# Antibody changes at a mannose-1-phosphate guanyltransferase domain

The starting design is an antibody Fv that sits across strands and loops of its target, the mannose-1-phosphate guanyltransferase C-terminal domain-containing protein of Phaseolus angularis.

Target: MFSLLSRLRGFNYGWVKGEIVLGAIGPGCIIEQGVRLKSCTVMRGVRVKWHACISSSIIGWHSTVGQWARVDNMTILGEDVHVCDEIYSNGGVVLPHKEIKSNILKPEIVM

Starting design: VH: EVKLHQSGAELVNPGASVKISCKAPGYTSNLAYVEWVKQRPGHGLEWIGEIEPFDDEINYNEKFKDKATFTADTSSNTAYMQLSSLTSDDSAVYYCAKNKLRYWGQGTTVTVSS VL: DIELTQSPSSMYASLGERVTITCKASQDVSNELNWFQQKPGKSPKTLIYHATTLQDGVPSRFSGSGSGQDYSLIISSLEFEDMGIYYCLQIDDSPLTFGGGTKLELK

A model of the two together, with the target as the first chain:
Amino acid sequence: MFSLLSRLRGFNYGWVKGEIVLGAIGPGCIIEQGVRLKSCTVMRGVRVKWHACISSSIIGWHSTVGQWARVDNMTILGEDVHVCDEIYSNGGVVLPHKEIKSNILKPEIVM
Amino acid sequence: EVKLHQSGAELVNPGASVKISCKAPGYTSNLAYVEWVKQRPGHGLEWIGEIEPFDDEINYNEKFKDKATFTADTSSNTAYMQLSSLTSDDSAVYYCAKNKLRYWGQGTTVTVSS
Amino acid sequence: DIELTQSPSSMYASLGERVTITCKASQDVSNELNWFQQKPGKSPKTLIYHATTLQDGVPSRFSGSGSGQDYSLIISSLEFEDMGIYYCLQIDDSPLTFGGGTKLELK
């Protein structure tokens, strides 16, 4: 099985210690040290704080993913969502302008 | 402070194996890597390696790749380290940790009898 | 492997004294450096992570500074409970490596 690593268009993406596999990073993103991105879409203006891990998920415009957070399993964040530090999201579908302070342990919609 | 809970002390014979458990409270913290560390008097601390509990990504320190085996049970949020072919040099306190050694377990003393 | 050199290896200090412990890395570790304390018979306790960030529940008399290859742990006013061994740890590159430790004793 082959893993295809490809250069994302128009970006300075965070290769400090991370790996990008089949993903896209929009313009104006800040990808901090130690971040891992795998099979995910990070839309414009997003900040992913250090050591966060995003896999198989979509992060909407201007959202923030906290340090050591893990966002996984088809999580979809709306615009301007703040995922607090050390939070785990397992398939959360989060409406715009929400702050996620508690883990999402199974797929659910956060309104 | 997050606390990791390790299995109890072990007294084992040379040549045997031992399996140490580490229960991480996965529902109250992000499931980053679980790391394992060896501590002996006079030898400092040594990183044995790490496992990512949800996708089984495993990284061993080259020094320990033939000594240690990591597994995990995500349904119980428990990581395991098995030490094989034990010798007196394996007598030590073993720690598990999370988030690149930010949170530490209480330690498990392994004593290999002569 | 990234080597971490701590200084001093041991020291005596008086209550209320400002204590500084240093850690020099063999290469730039980009602030991926932690400090932890270990008391005899106890498990390690993280004091500082990411070079300068104070761990929750740790007294504000502890602080971290530095960048690149040179890092310091500072205790602004030593208290009796601060006796123990202090270690630096780098998490920048595998294998993760530790400093040799600094034993802090009451004078």

All structures and binding outcomes here are computed predictions, not laboratory measurements. Residues are numbered sequentially along each chain.

In CDR-H2, heavy Glu52, Asp55 and Glu57 form salt bridges with target Arg36 or Arg70, while heavy Phe54 rests against target Tyr88. CDR-H1 reaches target Asn103, and CDR-H3 meets target Trp68 and Glu86. The light chain covers target Gln33, Trp50 and His51. Each mutant is made from the running best, initially this design, and compared with it.

## 1. Heavy Asn30Glu and light Glu32Tyr

Heavy Asn30 hydrogen-bonds to the backbone of target Trp68, and light Glu32 to target Gln33 and His51. With both replaced, predicted binding is far weaker. The mutant cannot be placed reliably on the target, so its contacts offer no explanation.

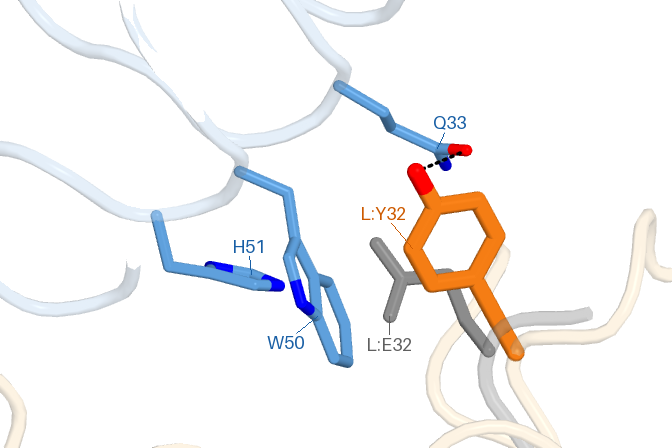
Light Glu32Tyr near target Gln33, Trp50 and His51, with the old side chain gray, the new one orange and the target residues blue. Each close-up shows one of several predicted models, with close polar atoms joined by dashes; the text counts only contacts that most of the models share.

## 2. Heavy Phe54Tyr

This change adds a hydroxyl to the ring lying against target Tyr88. Predicted binding is stronger, and the mutant becomes the running best.

Heavy Tyr54 contacts both target Arg70 and Tyr88, and elsewhere heavy Val2 and Lys98 engage target Glu86. A ring with a polar tip probably suits this partly aromatic, partly charged patch.

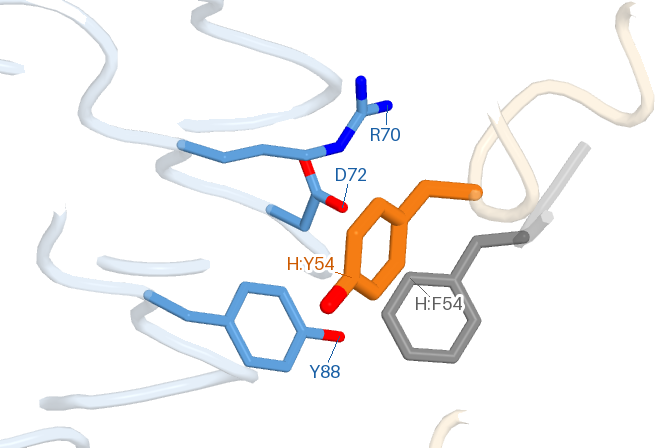
Heavy Phe54Tyr beside target Arg70, Asp72 and Tyr88.

## 3. Heavy Asp55Ser and light Asp92Glu

In the running best, heavy Asp55 forms salt bridges with target Arg36, Lys38 and Arg70. Light Asp92 holds target Lys17 through a salt bridge and a backbone hydrogen bond. The two changes weaken predicted binding.

Light Glu92 keeps only the salt bridge, and heavy Ser55 merely grazes the two arginines. Removing an acid from this basic cluster is the likelier cause, though neither change is tested alone.

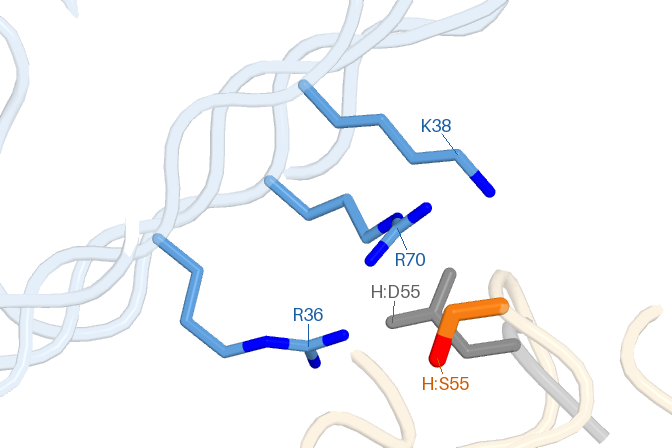
Heavy Asp55Ser with target Arg36, Lys38 and Arg70.

## 4. Heavy Asn30Ala and Lys100Arg

Heavy Asn30 hydrogen-bonds to the target backbone at Trp68 and Glu86 and touches target Tyr88, while heavy Lys100 lies against target Trp68. Predicted binding comes out weaker.

Heavy Arg100 preserves the tryptophan contact, but heavy Ala30 retains only target Tyr88, and neighboring loop residues lose bonds to target Asn103. The asparagine's amide may anchor CDR-H1, although the arginine could also contribute to the loss.

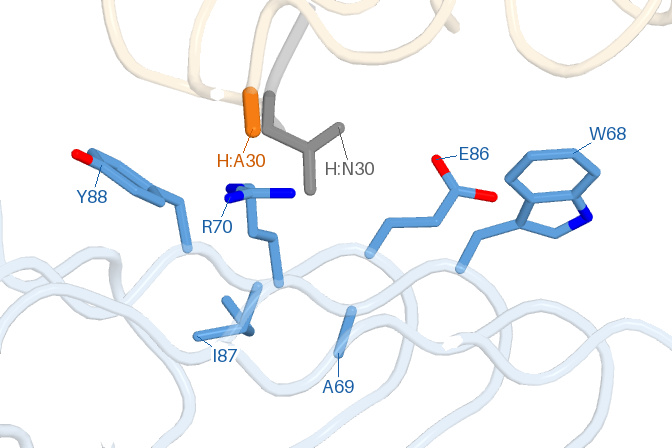
Heavy Asn30Ala among target Trp68, Glu86 and Tyr88.

## 5. Light Ser30Tyr and Glu32Val

The light Ser30 backbone bonds to target Gln33. Light Glu32 hydrogen-bonds to target Gln33 and His51 and touches target Trp50. This mutant has weaker predicted binding.

Light Tyr30 finds no lasting partner, light Val32 meets target Tyr13 instead, and light Tyr49 loses target Trp50. Valine's side chain cannot hydrogen-bond, which plausibly matters at this polar site.

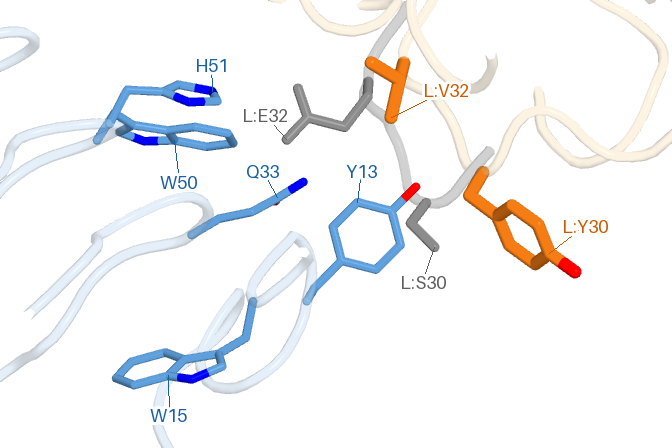
Light Glu32Val and Ser30Tyr near target Tyr13, Gln33, Trp50 and His51.

## 6. Heavy Tyr54Gln

A flexible amide replaces the ring that contacts target Arg70 and Tyr88. Predicted binding weakens.

Heavy Gln54 keeps target Arg70 but loses target Tyr88, and CDR-H1 backbone bonds to target Asn103 disappear. Polarity alone apparently cannot replace the ring's broad surface.

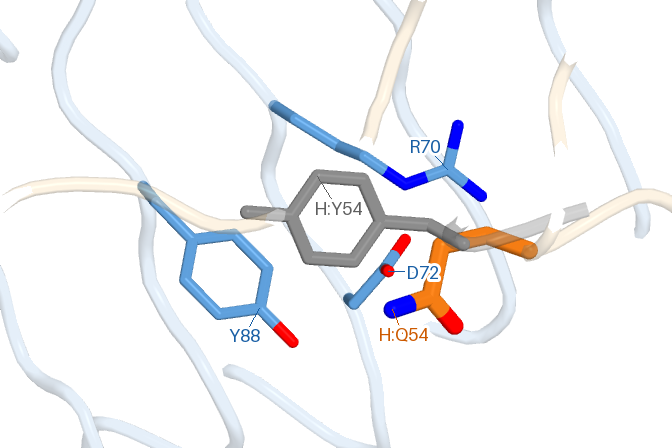
Heavy Tyr54Gln beside target Arg70, Asp72 and Tyr88.

## 7. Heavy Glu52Trp and Lys100Phe

Heavy Glu52 pairs with target Arg36 and Arg70, and heavy Lys100 leans on target Trp68. With aromatics at both positions, binding is predicted to be weaker.

Heavy Trp52 lies against target Arg36, and heavy Phe100 against target His51 and Trp68. This packing probably fails to repay the lost salt bridges, which include the one from heavy Asp55 to target Lys38.

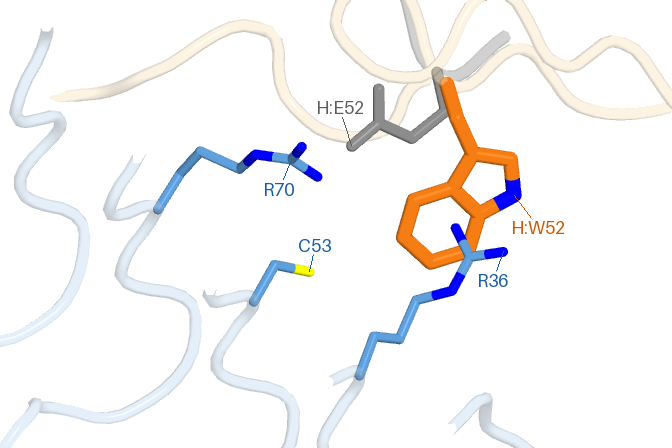
Heavy Glu52Trp with target Arg36, Cys53 and Arg70.

## 8. Light Ser30Tyr and Glu32Asp

Both original residues bond to target Gln33, and light Glu32 also reaches target Trp50 and His51. Predicted binding is essentially unchanged, so the running best stays.

Light Tyr30 only brushes target Gln33, but light Asp32 still hydrogen-bonds to it. Mutant 5 differs only in having valine here, which suggests that a polar or acidic side chain fits better.

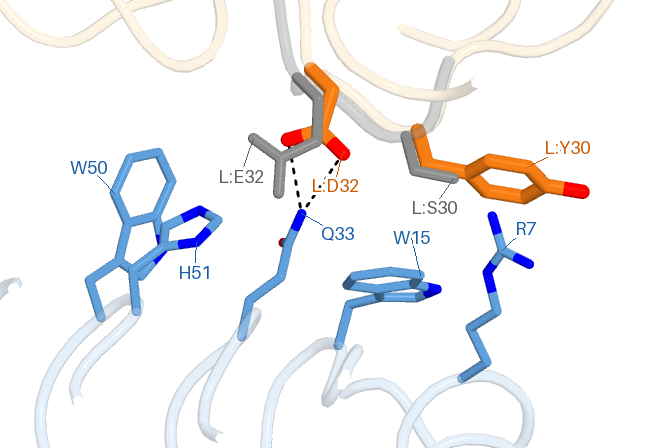
Light Glu32Asp and Ser30Tyr near target Gln33, Trp50 and His51.

## 9. Heavy Asn99Val

Heavy Asn99 sits against target Trp68 and hydrogen-bonds to target Glu86. Valine gives weaker predicted binding.

The tryptophan contact survives, but the hydrogen bond does not. Although heavy Tyr103 now bonds to target Glu86, heavy position 99 seems to need its own polar group.

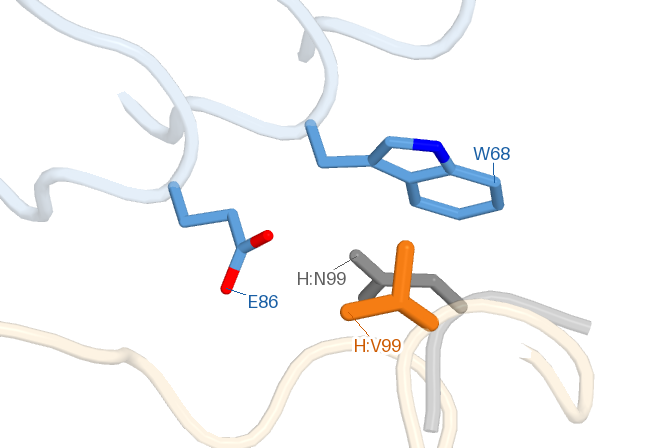
Heavy Asn99Val with target Trp68 and Glu86.

## 10. Heavy Asn99Lys

The same amide, next to target Trp68 and Glu86, gives way to a long, positive side chain. Predicted binding is much weaker.

Heavy Lys99 touches both residues and forms a salt bridge with the glutamate. However, heavy Val2 loses target Glu86, and heavy Gly26 and Tyr27 lose their bonds to target Asn103. Accommodating lysine may cost more than the new charge pair returns.

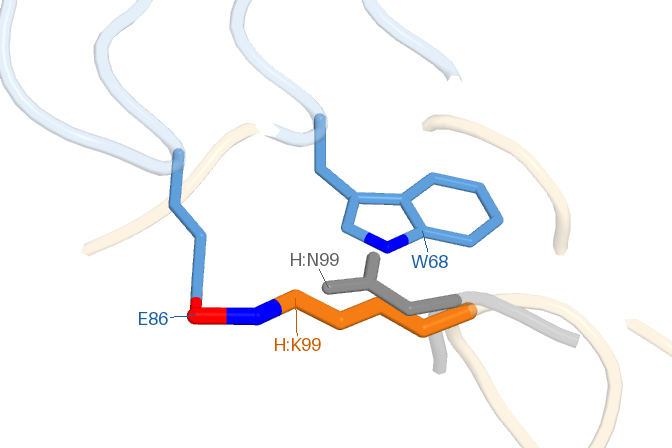
Heavy Asn99Lys with target Trp68 and Glu86.

## 11. Heavy Tyr54Lys and Asp55Ser

Heavy Tyr54 rests on target Arg70 and Tyr88, while heavy Asp55 pairs with target Arg36, Lys38 and Arg70. Changing both makes predicted binding far weaker.

The antibody shifts and loses backbone bonds to target Asn103. Heavy Lys54 touches only target Arg70, and heavy Ser55 has no consistent contact. Removing a ring and an acid while adding positive charge likely suits this basic patch poorly.

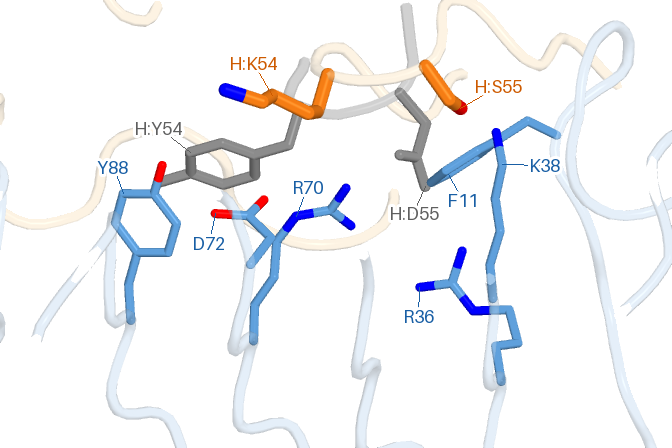
Heavy Tyr54Lys and Asp55Ser near target Arg36, Lys38, Arg70 and Tyr88.

## 12. Heavy Gly26Val and Tyr27Arg

Both original residues hydrogen-bond to target Asn103 through their backbones. Predicted binding strengthens, and both changes join heavy Tyr54 in the running best.

The existing bonds persist and heavy Arg27 adds another backbone bond to target Asn103, although heavy Tyr33 loses a contact with target Trp68. The pair may act by settling the loop's shape, but their contributions cannot be separated.

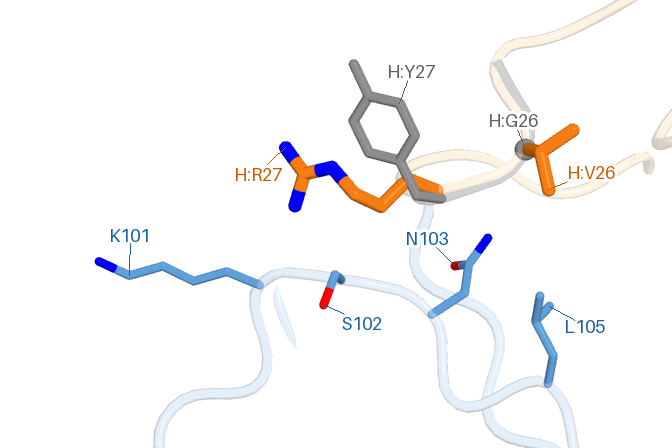
Heavy Tyr27Arg and Gly26Val beside target Lys101, Ser102, Asn103 and Leu105.

## 13. Light Glu32Asp

This change shortens the acid that hydrogen-bonds to target Gln33 and His51. Predicted binding stays about level, and the change is not kept.

Light Asp32 scarcely reaches target Gln33, light Ser30 loses its bond to that residue, and light Tyr49 leaves target Trp50. The contacts do not explain the level outcome, unless these particular ones contribute little.

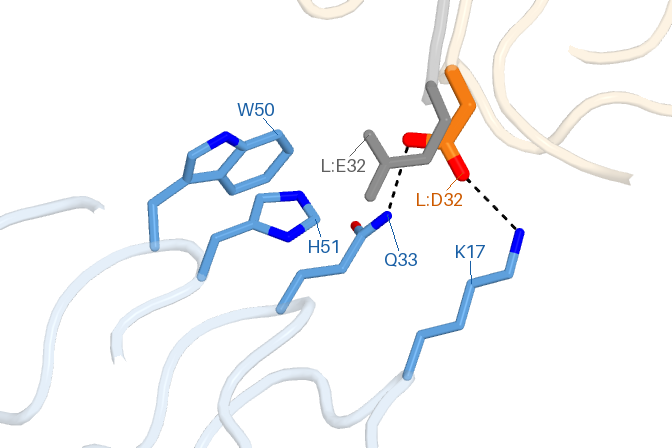
Light Glu32Asp near target Lys17, Gln33, Trp50 and His51.

## 14. Heavy Tyr54Lys

Lysine replaces the ring on target Arg70 and Tyr88, this time with heavy Asp55 in place. The result is weaker predicted binding.

Heavy Lys54 retains both contacts and even hydrogen-bonds to target Tyr88. A flexible, positive chain beside an arginine is probably still a poorer match than a flat, neutral ring.

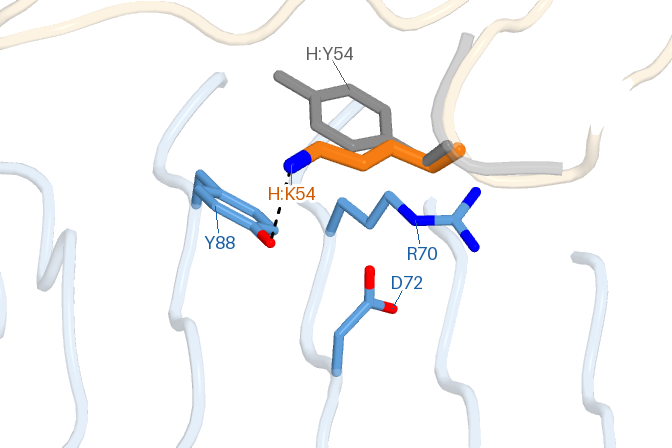
Heavy Tyr54Lys beside target Arg70, Asp72 and Tyr88.

## 15. Heavy Tyr33His and Asn99Gln

Heavy Tyr33 leans on target Arg36, while heavy Asn99 touches target Trp68 and bonds to target Glu86. Predicted binding is stronger, and both changes enter the running best.

Heavy His33 now lies against target Trp68, and heavy Gln99 hydrogen-bonds to both target Trp68 and Glu86. Heavy Ser29 and Asn30 gain contacts with target Glu86, though heavy Glu52 loses its bridge to target Arg36. A closer fit around the tryptophan and glutamate may explain the gain, which belongs to the pair.

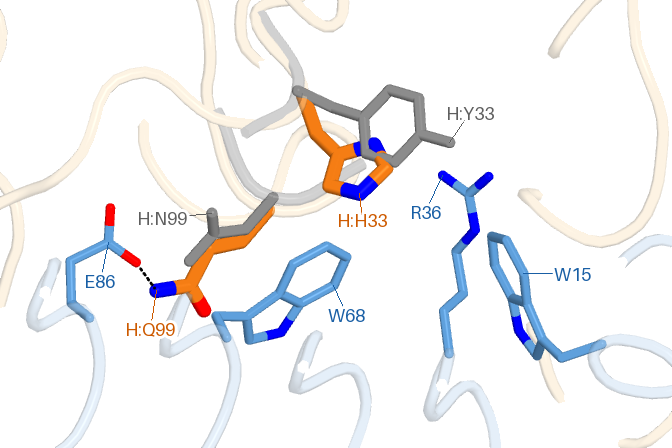
Heavy Asn99Gln and Tyr33His among target Trp15, Arg36, Trp68 and Glu86.

## The resulting design

The overall best is mutant 15, which carries heavy Gly26Val, Tyr27Arg, Tyr33His, Phe54Tyr and Asn99Gln with the original light chain. Its interface is confidently modelled, and its predicted binding is far stronger than the starting design's.

Final design: VH: EVKLHQSGAELVNPGASVKISCKAPVRTSNLAHVEWVKQRPGHGLEWIGEIEPYDDEINYNEKFKDKATFTADTSSNTAYMQLSSLTSDDSAVYYCAKQKLRYWGQGTTVTVSS VL: DIELTQSPSSMYASLGERVTITCKASQDVSNELNWFQQKPGKSPKTLIYHATTLQDGVPSRFSGSGSGQDYSLIISSLEFEDMGIYYCLQIDDSPLTFGGGTKLELK

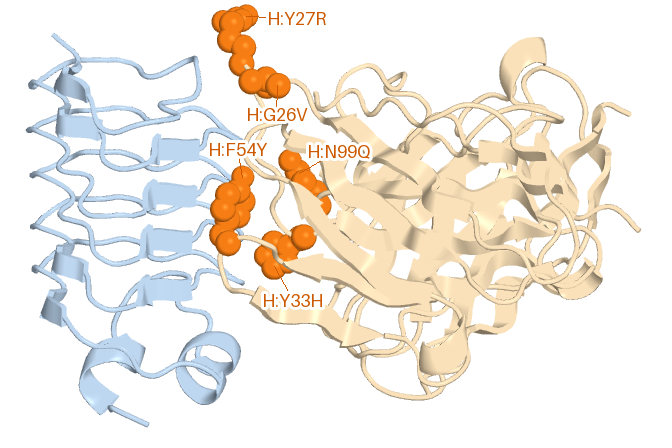
The whole final complex, with the target pale blue, the binder pale orange and the side chains that differ from the start as orange spheres.

## What this target wants from a binder

The predictions favor acids at heavy 52 and 55, facing the basic patch around target Arg36 and Arg70, although both are changed only in paired mutants. The clearest preference is for tyrosine at heavy 54, against target Arg70 and Tyr88.

Around target Trp68 and Glu86, they favor neutral hydrogen-bonding side chains: asparagine at heavy 30 and an amide at heavy 99, best as glutamine together with heavy His33. Target Asn103 is held by the CDR-H1 backbone, where heavy Val26 and Arg27 are favored as a pair. Light 32 accepts either acid near target Gln33.

The predictions argue against removing the CDR-H2 acids, giving up the ring at heavy 54, or placing valine at heavy 99 or light 32. They also disfavor lysine at heavy 54 or 99, even where it makes a new hydrogen bond or salt bridge.